How does a binder grip a surface that mixes oily side chains with charged ones? Leucines and phenylalanines favor a close, water-excluding fit, while arginines, lysines and aspartates need polar partners or access to water. Such a site, built from helices and loops, lies on the target here, an SCP2 domain-containing protein from Pseudomonadota. The binder is a nanobody. Every structure and every effect on binding is computed, from a model's judgment of the interface, and none is measured.

Target sequence: MTLPLETLKERAAGDALLARFALDFDCALLIGDGDTDWLVRITRGEVVQVTKGPFIMPKTDLRLRAASDTWSKFLAPVPPPGYHDLLALRRFRRIQIEGDIQLMSAYLFYLKRLFALLRA

Starting nanobody: QVQLQESGGGLVQPGGSLRLSCAASGSIFNIVLMGWYRQDPGKGRELVALINSGGRTSYAGSVKGRFTISRDNAKNTVYLEMSSLKPEDTAVYYCNAVKEGPGDTFPEFWGQGTQVTVSS

Structure prediction before any mutation:
């Protein structure tokens, strides 16, 4: 099972809680699902574009990469311990996080909600 | 449990100013978002301003440039400084807090409201 990122724009647009965490967030977010990279463009808190790679030297603010098996466990209806949310993945070093870490910290709960929407 | 206590409402003339306060108490350590909403009789609650734990803010278009939300972490208090008040700003103003809960839940808490009346 892969991350259902092709549907993320629609899921995000319909989510009232995500909108409340948005606070004019701008981010070029790269999500790595095993060997496949996705670029998620967020403008003023709205997911405006989701593009499947490959990419040549994309401009990104944050890069979040994990193995496809990690994402499969994250998406399970009852995730195993340590796979249940983004911070659990980070705590157990199951996700690689690179880029503007202060930006990630400032919008952590937007990002947590965004990834939780993929589980639906 | 989180208790929210609003204060600072009242009667003011058009063009005047008010400062609303919202003091948070109880289990407040994991509040991740606070905001101000307002409600006219017979209508739904309208978002006015938000502030997240990182200090980032957003505003409804109708109040942008006139209202300022701010936070004093030492006092666990959020403020709404309102200037250039118009009769259209007349409403009950409610403080809202959102906590991070278990399993990617975000329980919300509301104050009792404080009346703001802008009239000659």
């Amino acid at each position: 099972m892969t991350l259902p990122l092709e549907t993320l724009k629609e899921r995000a647009a319909g989510d009232a809680l995500l909108a409340r965490f948005a606070l004019d967030f701008d981010c070029a977010l790269l999500i790595g699902d095993g060997d496949t990279d996705w670029l998620v463009r967020i403008t003023r808190g709205e997911v405006v574009q989701v593009t499947k790679g490959p990419f040549i030297m994309p401009k990104t603010d944050l890069r979040l990469r994990a193995a496809s098996d990690t994402w499969s466990k994250f998406l399970a209806p009852v995730p195993p311990p340590g796979y249940h949310d983004l911070l659990a993945l980070r705590r157990f070093r199951r996700i690689q996080i690179e880029g503007d870490i202060q930006l990630m910290s400032a919008y952590l709960f937007y990002l947590k909600r965004l990834f939780a929407l993929l589980r639906a | 449990q989180v208790q929210l206590q609003e204060s600072g409402g009242g009667l003011v003339q058009p063009g005047g100013s008010l400062r609303l306060s919202c003091a948070a108490s109880g289990s407040i350590f994991n509040i991740v978002l606070m905001g101000w909403y307002r409600q006219d009789p017979g209508k739904g609650r309208e978002l006015v301003a938000l502030i997240n734990s990182g200090g980032r803010t957003s505003y409804a278009g109708s109040v942008k440039g006139r209202f300022t939300i701010s936070r004093d972490n030492a006092k666990n208090t959020v403020y709404l400084e309102m200037s250039s008040l118009k009769p259209e700003d007349t409403a009950v103003y409610y403080c809202n807090a959102v906590k991070e809960g278990p399993g990617d839940t975000f329980p919300e808490f509301w104050g009792q409201g404080t009346q703001v009346t802008v009239s000659s």

Residues are numbered sequentially along each chain, without an antibody numbering scheme. Swaps are always in the binder. Each mutant is made from and compared with the reference, the best design so far, which at first is the starting nanobody.

Ser53, in the binder's CDR2 loop, only grazes target Phe109. Is predicted binding gained or reduced with S53T?

Prediction: Neither; it is about unchanged. Thr53 has no steady target contact, although binder Asp104 now touches target Ala116. The position seems too peripheral for an added methyl group to matter, and the reference stays.

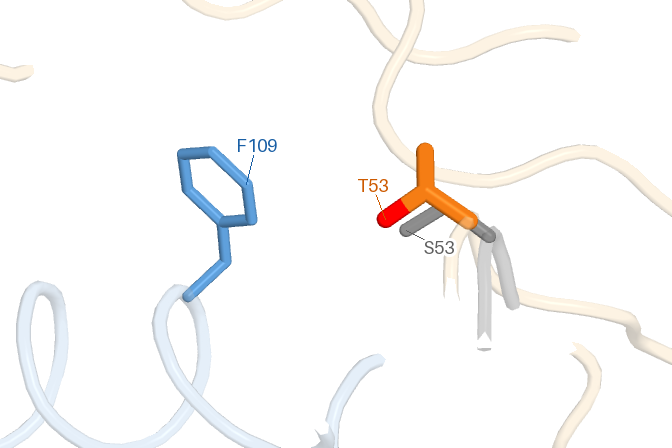
S53T beside target Phe109, with the old side chain gray, the new one orange and target residues blue, as in all close-ups. In every panel, a dashed line is a polar contact in that particular model; the text follows the consensus of the predictions, so the two can differ.

Binder Gly101, in CDR3, makes no lasting contact with the target. Is G101L bad news for modelled binding?

Prediction: No, neither good nor bad. Leu101 finds no partner either, and a hydrophobic side chain presumably offers little without a surface to cover. The swap is not kept.

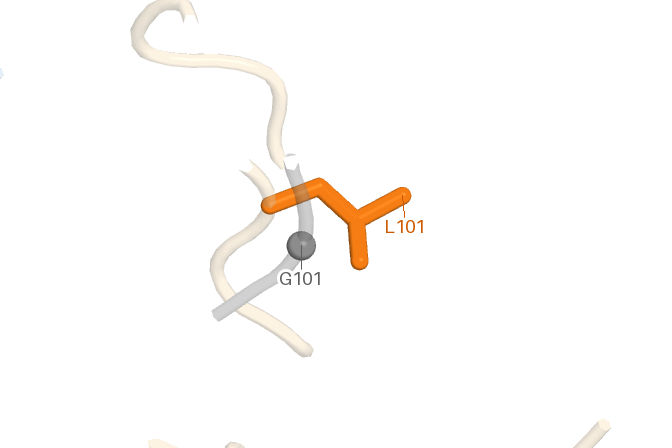
G101L, with no target residue near enough to be drawn.

Binder Leu33, in CDR1, rests against target Arg20 and Phe21. Does L33F disrupt the computed association?

Prediction: Yes, association is disrupted, and Leu33 stays. Phe33 keeps those neighbors and reaches target Leu17, while CDR3 gains contacts with target Leu86, Lys112 and Arg119. However, binder Asn52 and Ser58 leave target Leu23, and binder Arg56 stops packing against target Tyr107. The larger ring may favor one side of the interface at the other's expense.

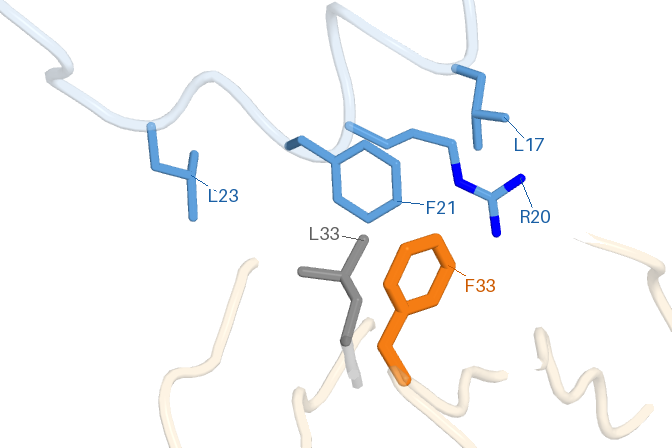
L33F among target Leu17, Arg20, Phe21 and Leu23.

Binder Arg56, in CDR2, lies against target Tyr107 and hydrogen-bonds to it. In CDR3, Asn96 hydrogen-bonds to target Arg20, Glu108 forms a salt bridge with that arginine, and Glu100 bridges to target Lys112 while touching Phe109 and sitting near Asp85. Which word fits the predicted binding of R56L+N96W+E100L+E108K: stronger or weaker?

Prediction: Weaker, by far, and the mutant is dropped. The model cannot place it reliably, so no new contacts can be read. Removing salt bridges and putting a positive lysine near target Arg20 are plausible causes, but no swap can be singled out.

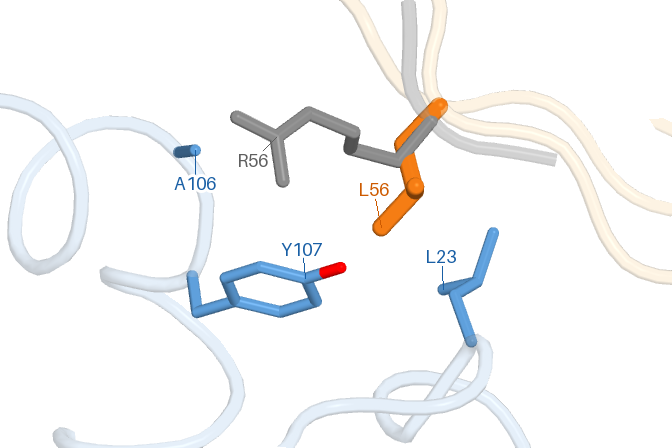
R56L near target Leu23, Ala106 and Tyr107, with the mutant laid onto the earlier design's pose.

Binder Ser58, in CDR2, touches target Leu23. Does S58H give better predicted affinity than the reference has?

Prediction: No, about equal affinity. His58 keeps that contact and also lies against target Asp24, hydrogen-bonding to it. The new bond may merely replace one with water. Ser58 stays.

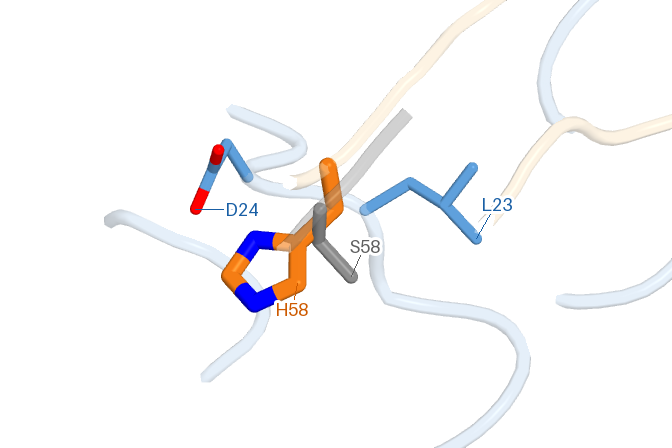
S58H beside target Leu23 and Asp24.

Binder Phe106, in CDR3, sits against the hydrophobic patch of target Leu17, Phe21 and Phe109. Is F106Y a gain or a loss for modelled binding?

Prediction: Seemingly a large gain, and this mutant becomes the reference. Tyr106 covers the same patch, and binder Leu33 now reaches target Leu23. No hydrogen bond to the target appears for the new hydroxyl, so the contacts do not explain the size of the gain.

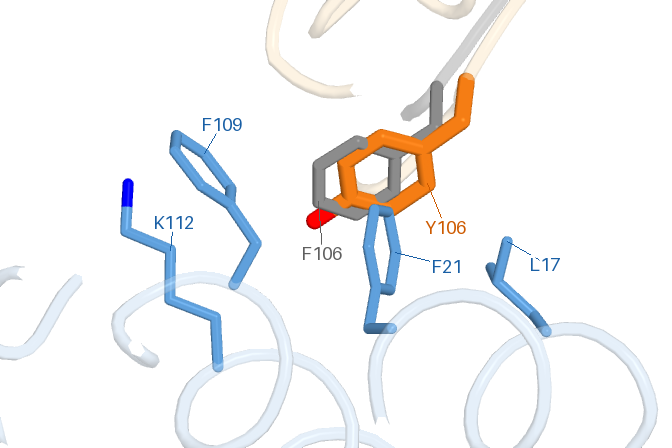
F106Y among target Leu17, Phe21, Phe109 and Lys112.

In this reference, binder Leu50 and Asn52 of CDR2 both touch target Leu23, and Asn52 hydrogen-bonds to the backbone of target Ala106. Binder Asn96 bonds to target Arg20, and Tyr106 covers the hydrophobic patch. Is predicted binding gained or reduced with L50N+N52L+N96L+Y106F?

Prediction: Gained, and all four swaps carry into the new reference. Asn50 only brushes target Arg20, Leu52 rests on Leu23, and Leu96 packs against Arg20, as does binder Tyr37 in the framework. The restored Phe106 covers the patch plus target Lys112 and Arg113. Binder Arg56 reaches Leu23 and takes over the bond to the Ala106 backbone.

Meanwhile, binder Leu33 and Ser58 leave target Leu23, and binder Asp104 loses its salt bridge to target Arg119. Leucine plausibly suits both Leu23 and the hydrocarbon stem of Arg20, but the credit belongs to the set.

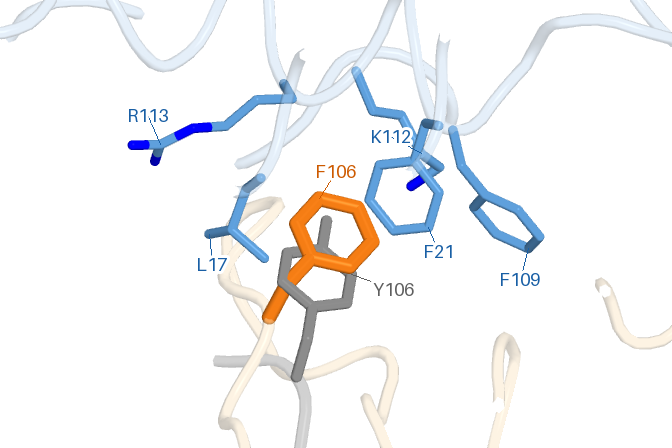
Y106F among target Leu17, Phe21, Phe109, Lys112 and Arg113.

Binder Asn50 and Leu96 now meet target Arg20, the former only lightly, and Leu52 covers target Leu23. Binder Gly103, in CDR3, hydrogen-bonds through its backbone to target Arg119. Is N50L+L52F+L96N+G103D bad news for computed binding?

Prediction: Yes, very bad news, and the reference stands. Leu50 packs against target Arg20, Asn96 hydrogen-bonds to it, Phe52 touches Phe21 and Leu23, and Asp103 keeps the backbone bond. Packing is lost between binder Tyr37 and Arg20, binder Arg56 and Ala106, and binder Glu108 and Leu17. Looser packing, or an added negative charge near target Asp85, could be responsible.

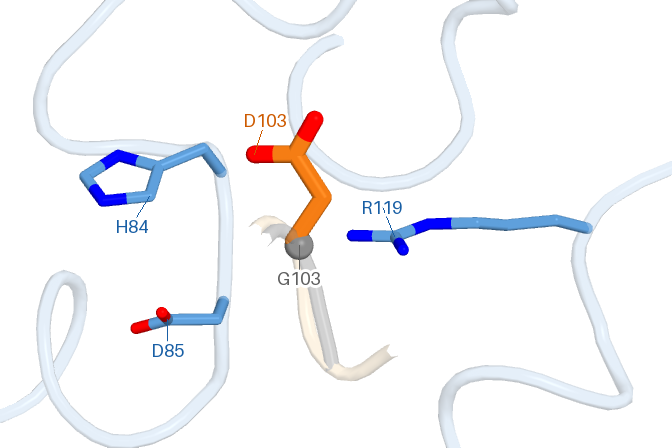
G103D near target His84, Asp85 and Arg119.

In the binder's CDR2, Leu52 covers target Leu23 and Thr57 skims it. Arg56 packs against target Leu23 and Ala106, hydrogen-bonding to Tyr107 and the Ala106 backbone. Binder Glu100 touches target Phe109 and pairs with Lys112. Does L52N+R56F+T57V+E100V disrupt the predicted association?

Prediction: Yes, severely, so none is kept. Asn52 touches target Leu23 and bonds to the Ala106 backbone, and Val57 still skims Leu23. Phe56 retains only packing on Ala106, and Val100 only packing on Phe109. Binder Asn50 and Ser58 reach Leu23, but CDR3 loses hydrogen bonds to target Arg119 and Leu86. Nonpolar side chains cannot reproduce the polar links of Arg56 and Glu100, which may account for some of the loss.

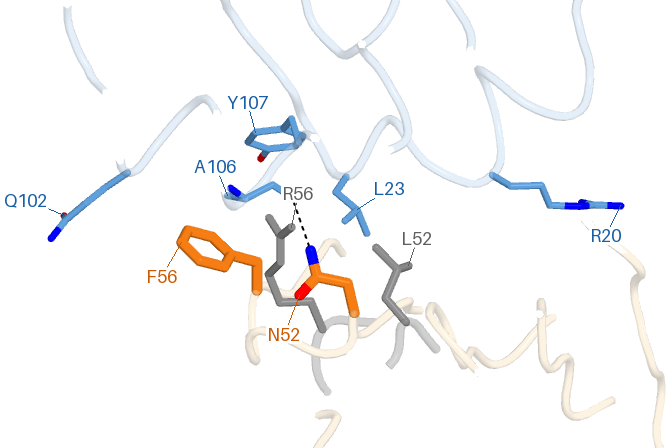
R56F and L52N near target Arg20, Leu23, Ala106 and Tyr107.

Binder Asn50 and Leu96 still flank target Arg20, Glu100 meets target Phe109 and Lys112, and the Gly103 backbone bonds to target Arg119. Is the modelled binding of N50L+L96N+E100D+G103Y stronger or weaker?

Prediction: Weaker, and the reference is retained. Leu50 packs on target Arg20, Asn96 bonds to it, and Asp100 preserves the glutamate's contacts. Tyr103 keeps the backbone bond and adds packing on target Pro79 and His84, while binder Asp104 regains Arg119. Yet binder Tyr37 stops packing on Arg20, and Arg56 lets go of Ala106. Both mutants carrying N50L+L96N lose that Tyr37 packing, which casts suspicion on the pair without isolating it.

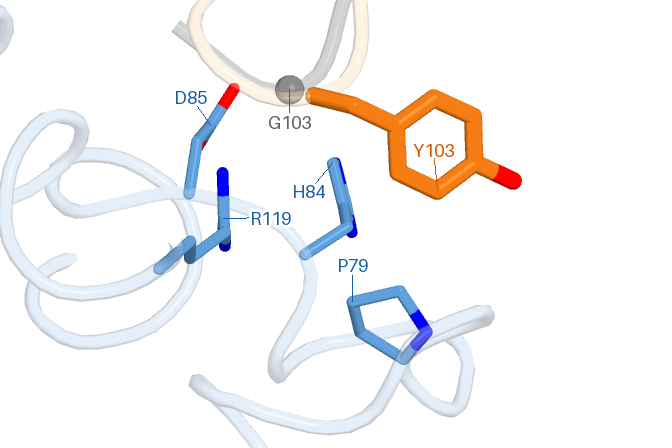
G103Y beside target Pro79, His84, Asp85 and Arg119.

Binder Asp104, in CDR3, packs against target Lys112 and Asp85, despite sharing the latter's charge. It also forms a salt bridge with Lys112 and a hydrogen bond to the Leu86 backbone. Binder Thr57 skims target Leu23, Leu96 rests on Arg20, and Phe106 covers the hydrophobic patch. Does T57I+L96I+D104N+F106T give better predicted affinity than the reference has?

Prediction: No, far poorer affinity, and the mutant is discarded. No trustworthy pose emerges. Losing both the charge at 104 and the ring at 106 is a likely explanation, though the swaps cannot be separated.

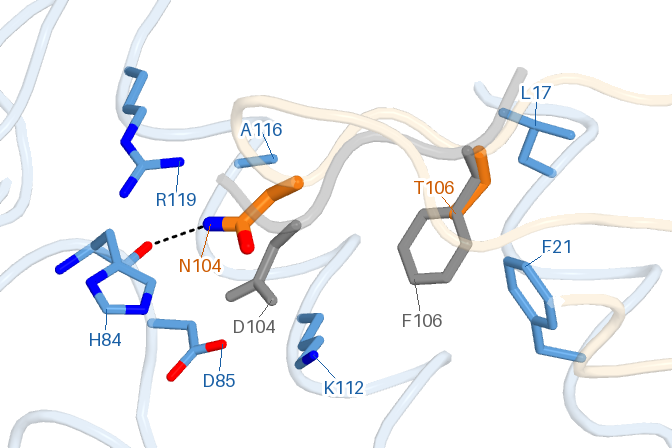
D104N and F106T near target Leu17, Phe21, Asp85, Lys112 and Arg119.

Binder Lys99 and Pro107, in CDR3, have no stable target partners. Asn50 brushes target Arg20, and Glu100 engages target Phe109 and Lys112. Is N50L+K99R+E100L+P107E a gain or a loss for computed binding?

Prediction: Seemingly a large loss, so the reference stays. The binder shifts position. Leu50 just reaches target Leu23 and Ala106, while Arg99, Leu100 and Glu107 hold nothing steadily. Binder Tyr37, Arg56 and Phe106 lose packing on target Arg20, Ala106 and Phe109, respectively. The missing salt bridge may matter, as may the proline, which can shape a loop without touching the target.

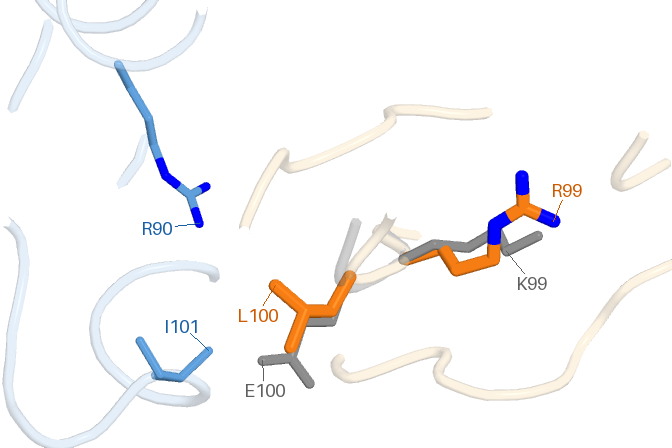
E100L and K99R near target Arg90 and Ile101, with the old binder laid onto the new pose.

Binder Asp104 lies against target Asp85 and links to Lys112 and the Leu86 backbone. Is predicted binding gained or reduced with D104E?

Prediction: Greatly reduced, and Asp104 stays. Glu104 remains beside target Asp85 but pairs with Arg119, giving up Lys112 and Leu86. Binder Phe106 also loses Lys112, and Arg56 loses its bond to target Ala106. New contacts from binder Asn50 and Glu108 to target Arg20 apparently do not compensate. Since the charge is the same, the extra methylene probably puts the carboxylate in the wrong place.

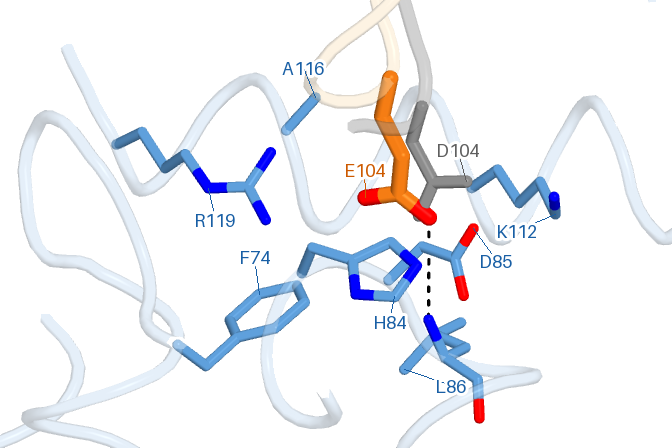
D104E among target Asp85, Leu86, Lys112 and Arg119.

Binder Phe106 contacts target Leu17, Phe21, Phe109, Lys112 and Arg113. Is F106W bad news for modelled binding?

Prediction: Yes, very bad news, and it is not kept. Trp106 loses target Phe109 while retaining the rest. Binder Asp104 gives up its Leu86 bond and gains Arg119, and Arg56 loses Leu23 and its Ala106 bond. Binder Asn50 bonds to the Arg20 backbone, and Ser58 touches Leu23. The larger ring seems to fit poorly and unsettle neighboring contacts.

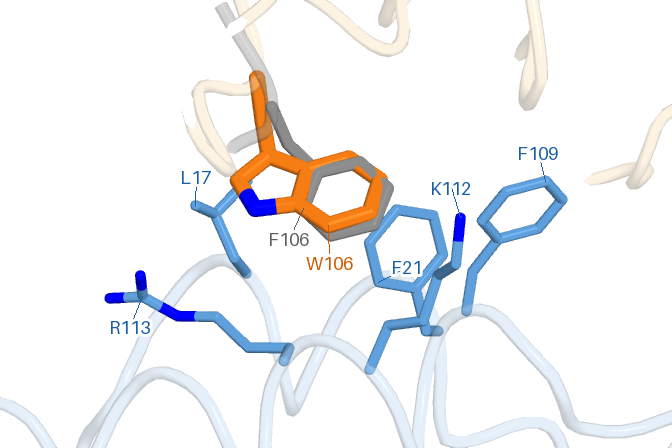
F106W among target Leu17, Phe21, Phe109, Lys112 and Arg113.

Binder Gly103 offers target Arg119 only a backbone hydrogen bond. Does G103Y, on its own, disrupt the computed association?

Prediction: No, association is promoted, and this mutant becomes the reference. Tyr103 keeps the bond and lays its ring against target Pro79 and His84, with no losses elsewhere. Covering this loop surface probably supplies the benefit. The earlier loss with N50L+L96N+E100D+G103Y therefore seems to come from the accompanying swaps.

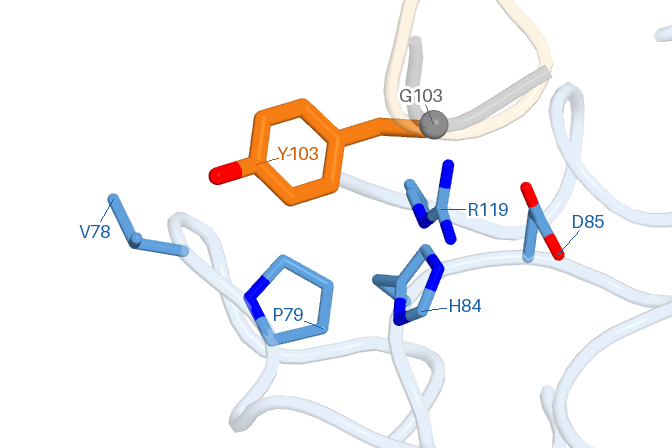
G103Y beside target Val78, Pro79, His84, Asp85 and Arg119.

With Tyr103 in place, binder Phe106 still touches target Leu17, Phe21, Phe109, Lys112 and Arg113. Is the predicted binding of F106Y stronger or weaker in this setting?

Prediction: Much weaker, so Phe106 stays. Tyr106 loses target Lys112, binder Asp104 loses its Leu86 bond, and binder Leu52 and Arg56 leave Leu23. Binder Leu47 reaches Leu23 instead, while Asn50 and Arg56 bond to the backbones of target Arg20 and Phe21, respectively. The same swap greatly helped the starting design. Its value evidently depends on the surroundings, and the remodelled interface may no longer accommodate the hydroxyl.

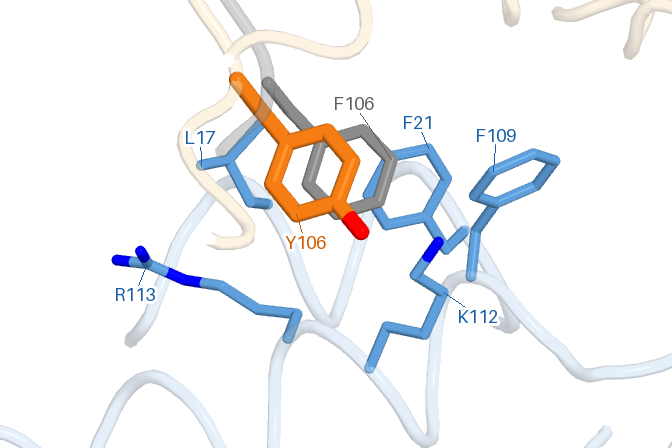
F106Y among target Leu17, Phe21, Phe109, Lys112 and Arg113.

The best design overall carries L50N+N52L+N96L+G103Y. Its interface is confidently modelled, and its predicted binding is far better than the start's.

Final nanobody: QVQLQESGGGLVQPGGSLRLSCAASGSIFNIVLMGWYRQDPGKGRELVANILSGGRTSYAGSVKGRFTISRDNAKNTVYLEMSSLKPEDTAVYYCLAVKEGPYDTFPEFWGQGTQVTVSS

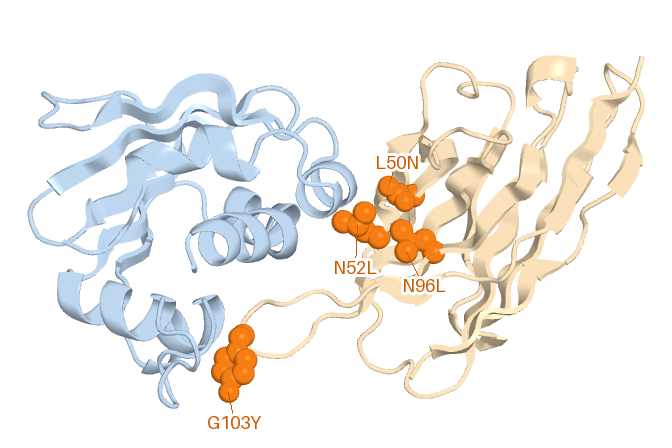
The whole final complex, with the target pale blue, the binder pale orange and the side chains that differ from the start as orange spheres.

What does this target want from a binder? The predictions favor closely fitted hydrophobic packing bordered by well-placed charges. Binder position 106 needs a ring on target Leu17, Phe21 and Phe109, with phenylalanine preferred in the final setting and binder Val32 and Leu33 packing nearby. Tyrosine at binder position 103 covers target Pro79 and His84. Leucines at binder positions 52 and 96 meet target Leu23 and Arg20, though they are supported only as part of a set that includes Asn50.

Among the polar contacts, the predictions favor a short acidic side chain at binder position 104, reaching target Lys112 and the Leu86 backbone. The best design also retains binder Glu100 for target Lys112, Tyr37 and Glu108 for Arg20, and Arg56 for the Ala106 backbone, although none is tested alone. The swaps tried at binder positions 53, 58 and 101 make little difference.

The predictions disfavor phenylalanine at binder position 33, glutamate at 104, tryptophan at 106, and combinations that strip away salt bridges. They also warn against assuming that a swap keeps its value once the residues around it change, as tyrosine at 106 shows.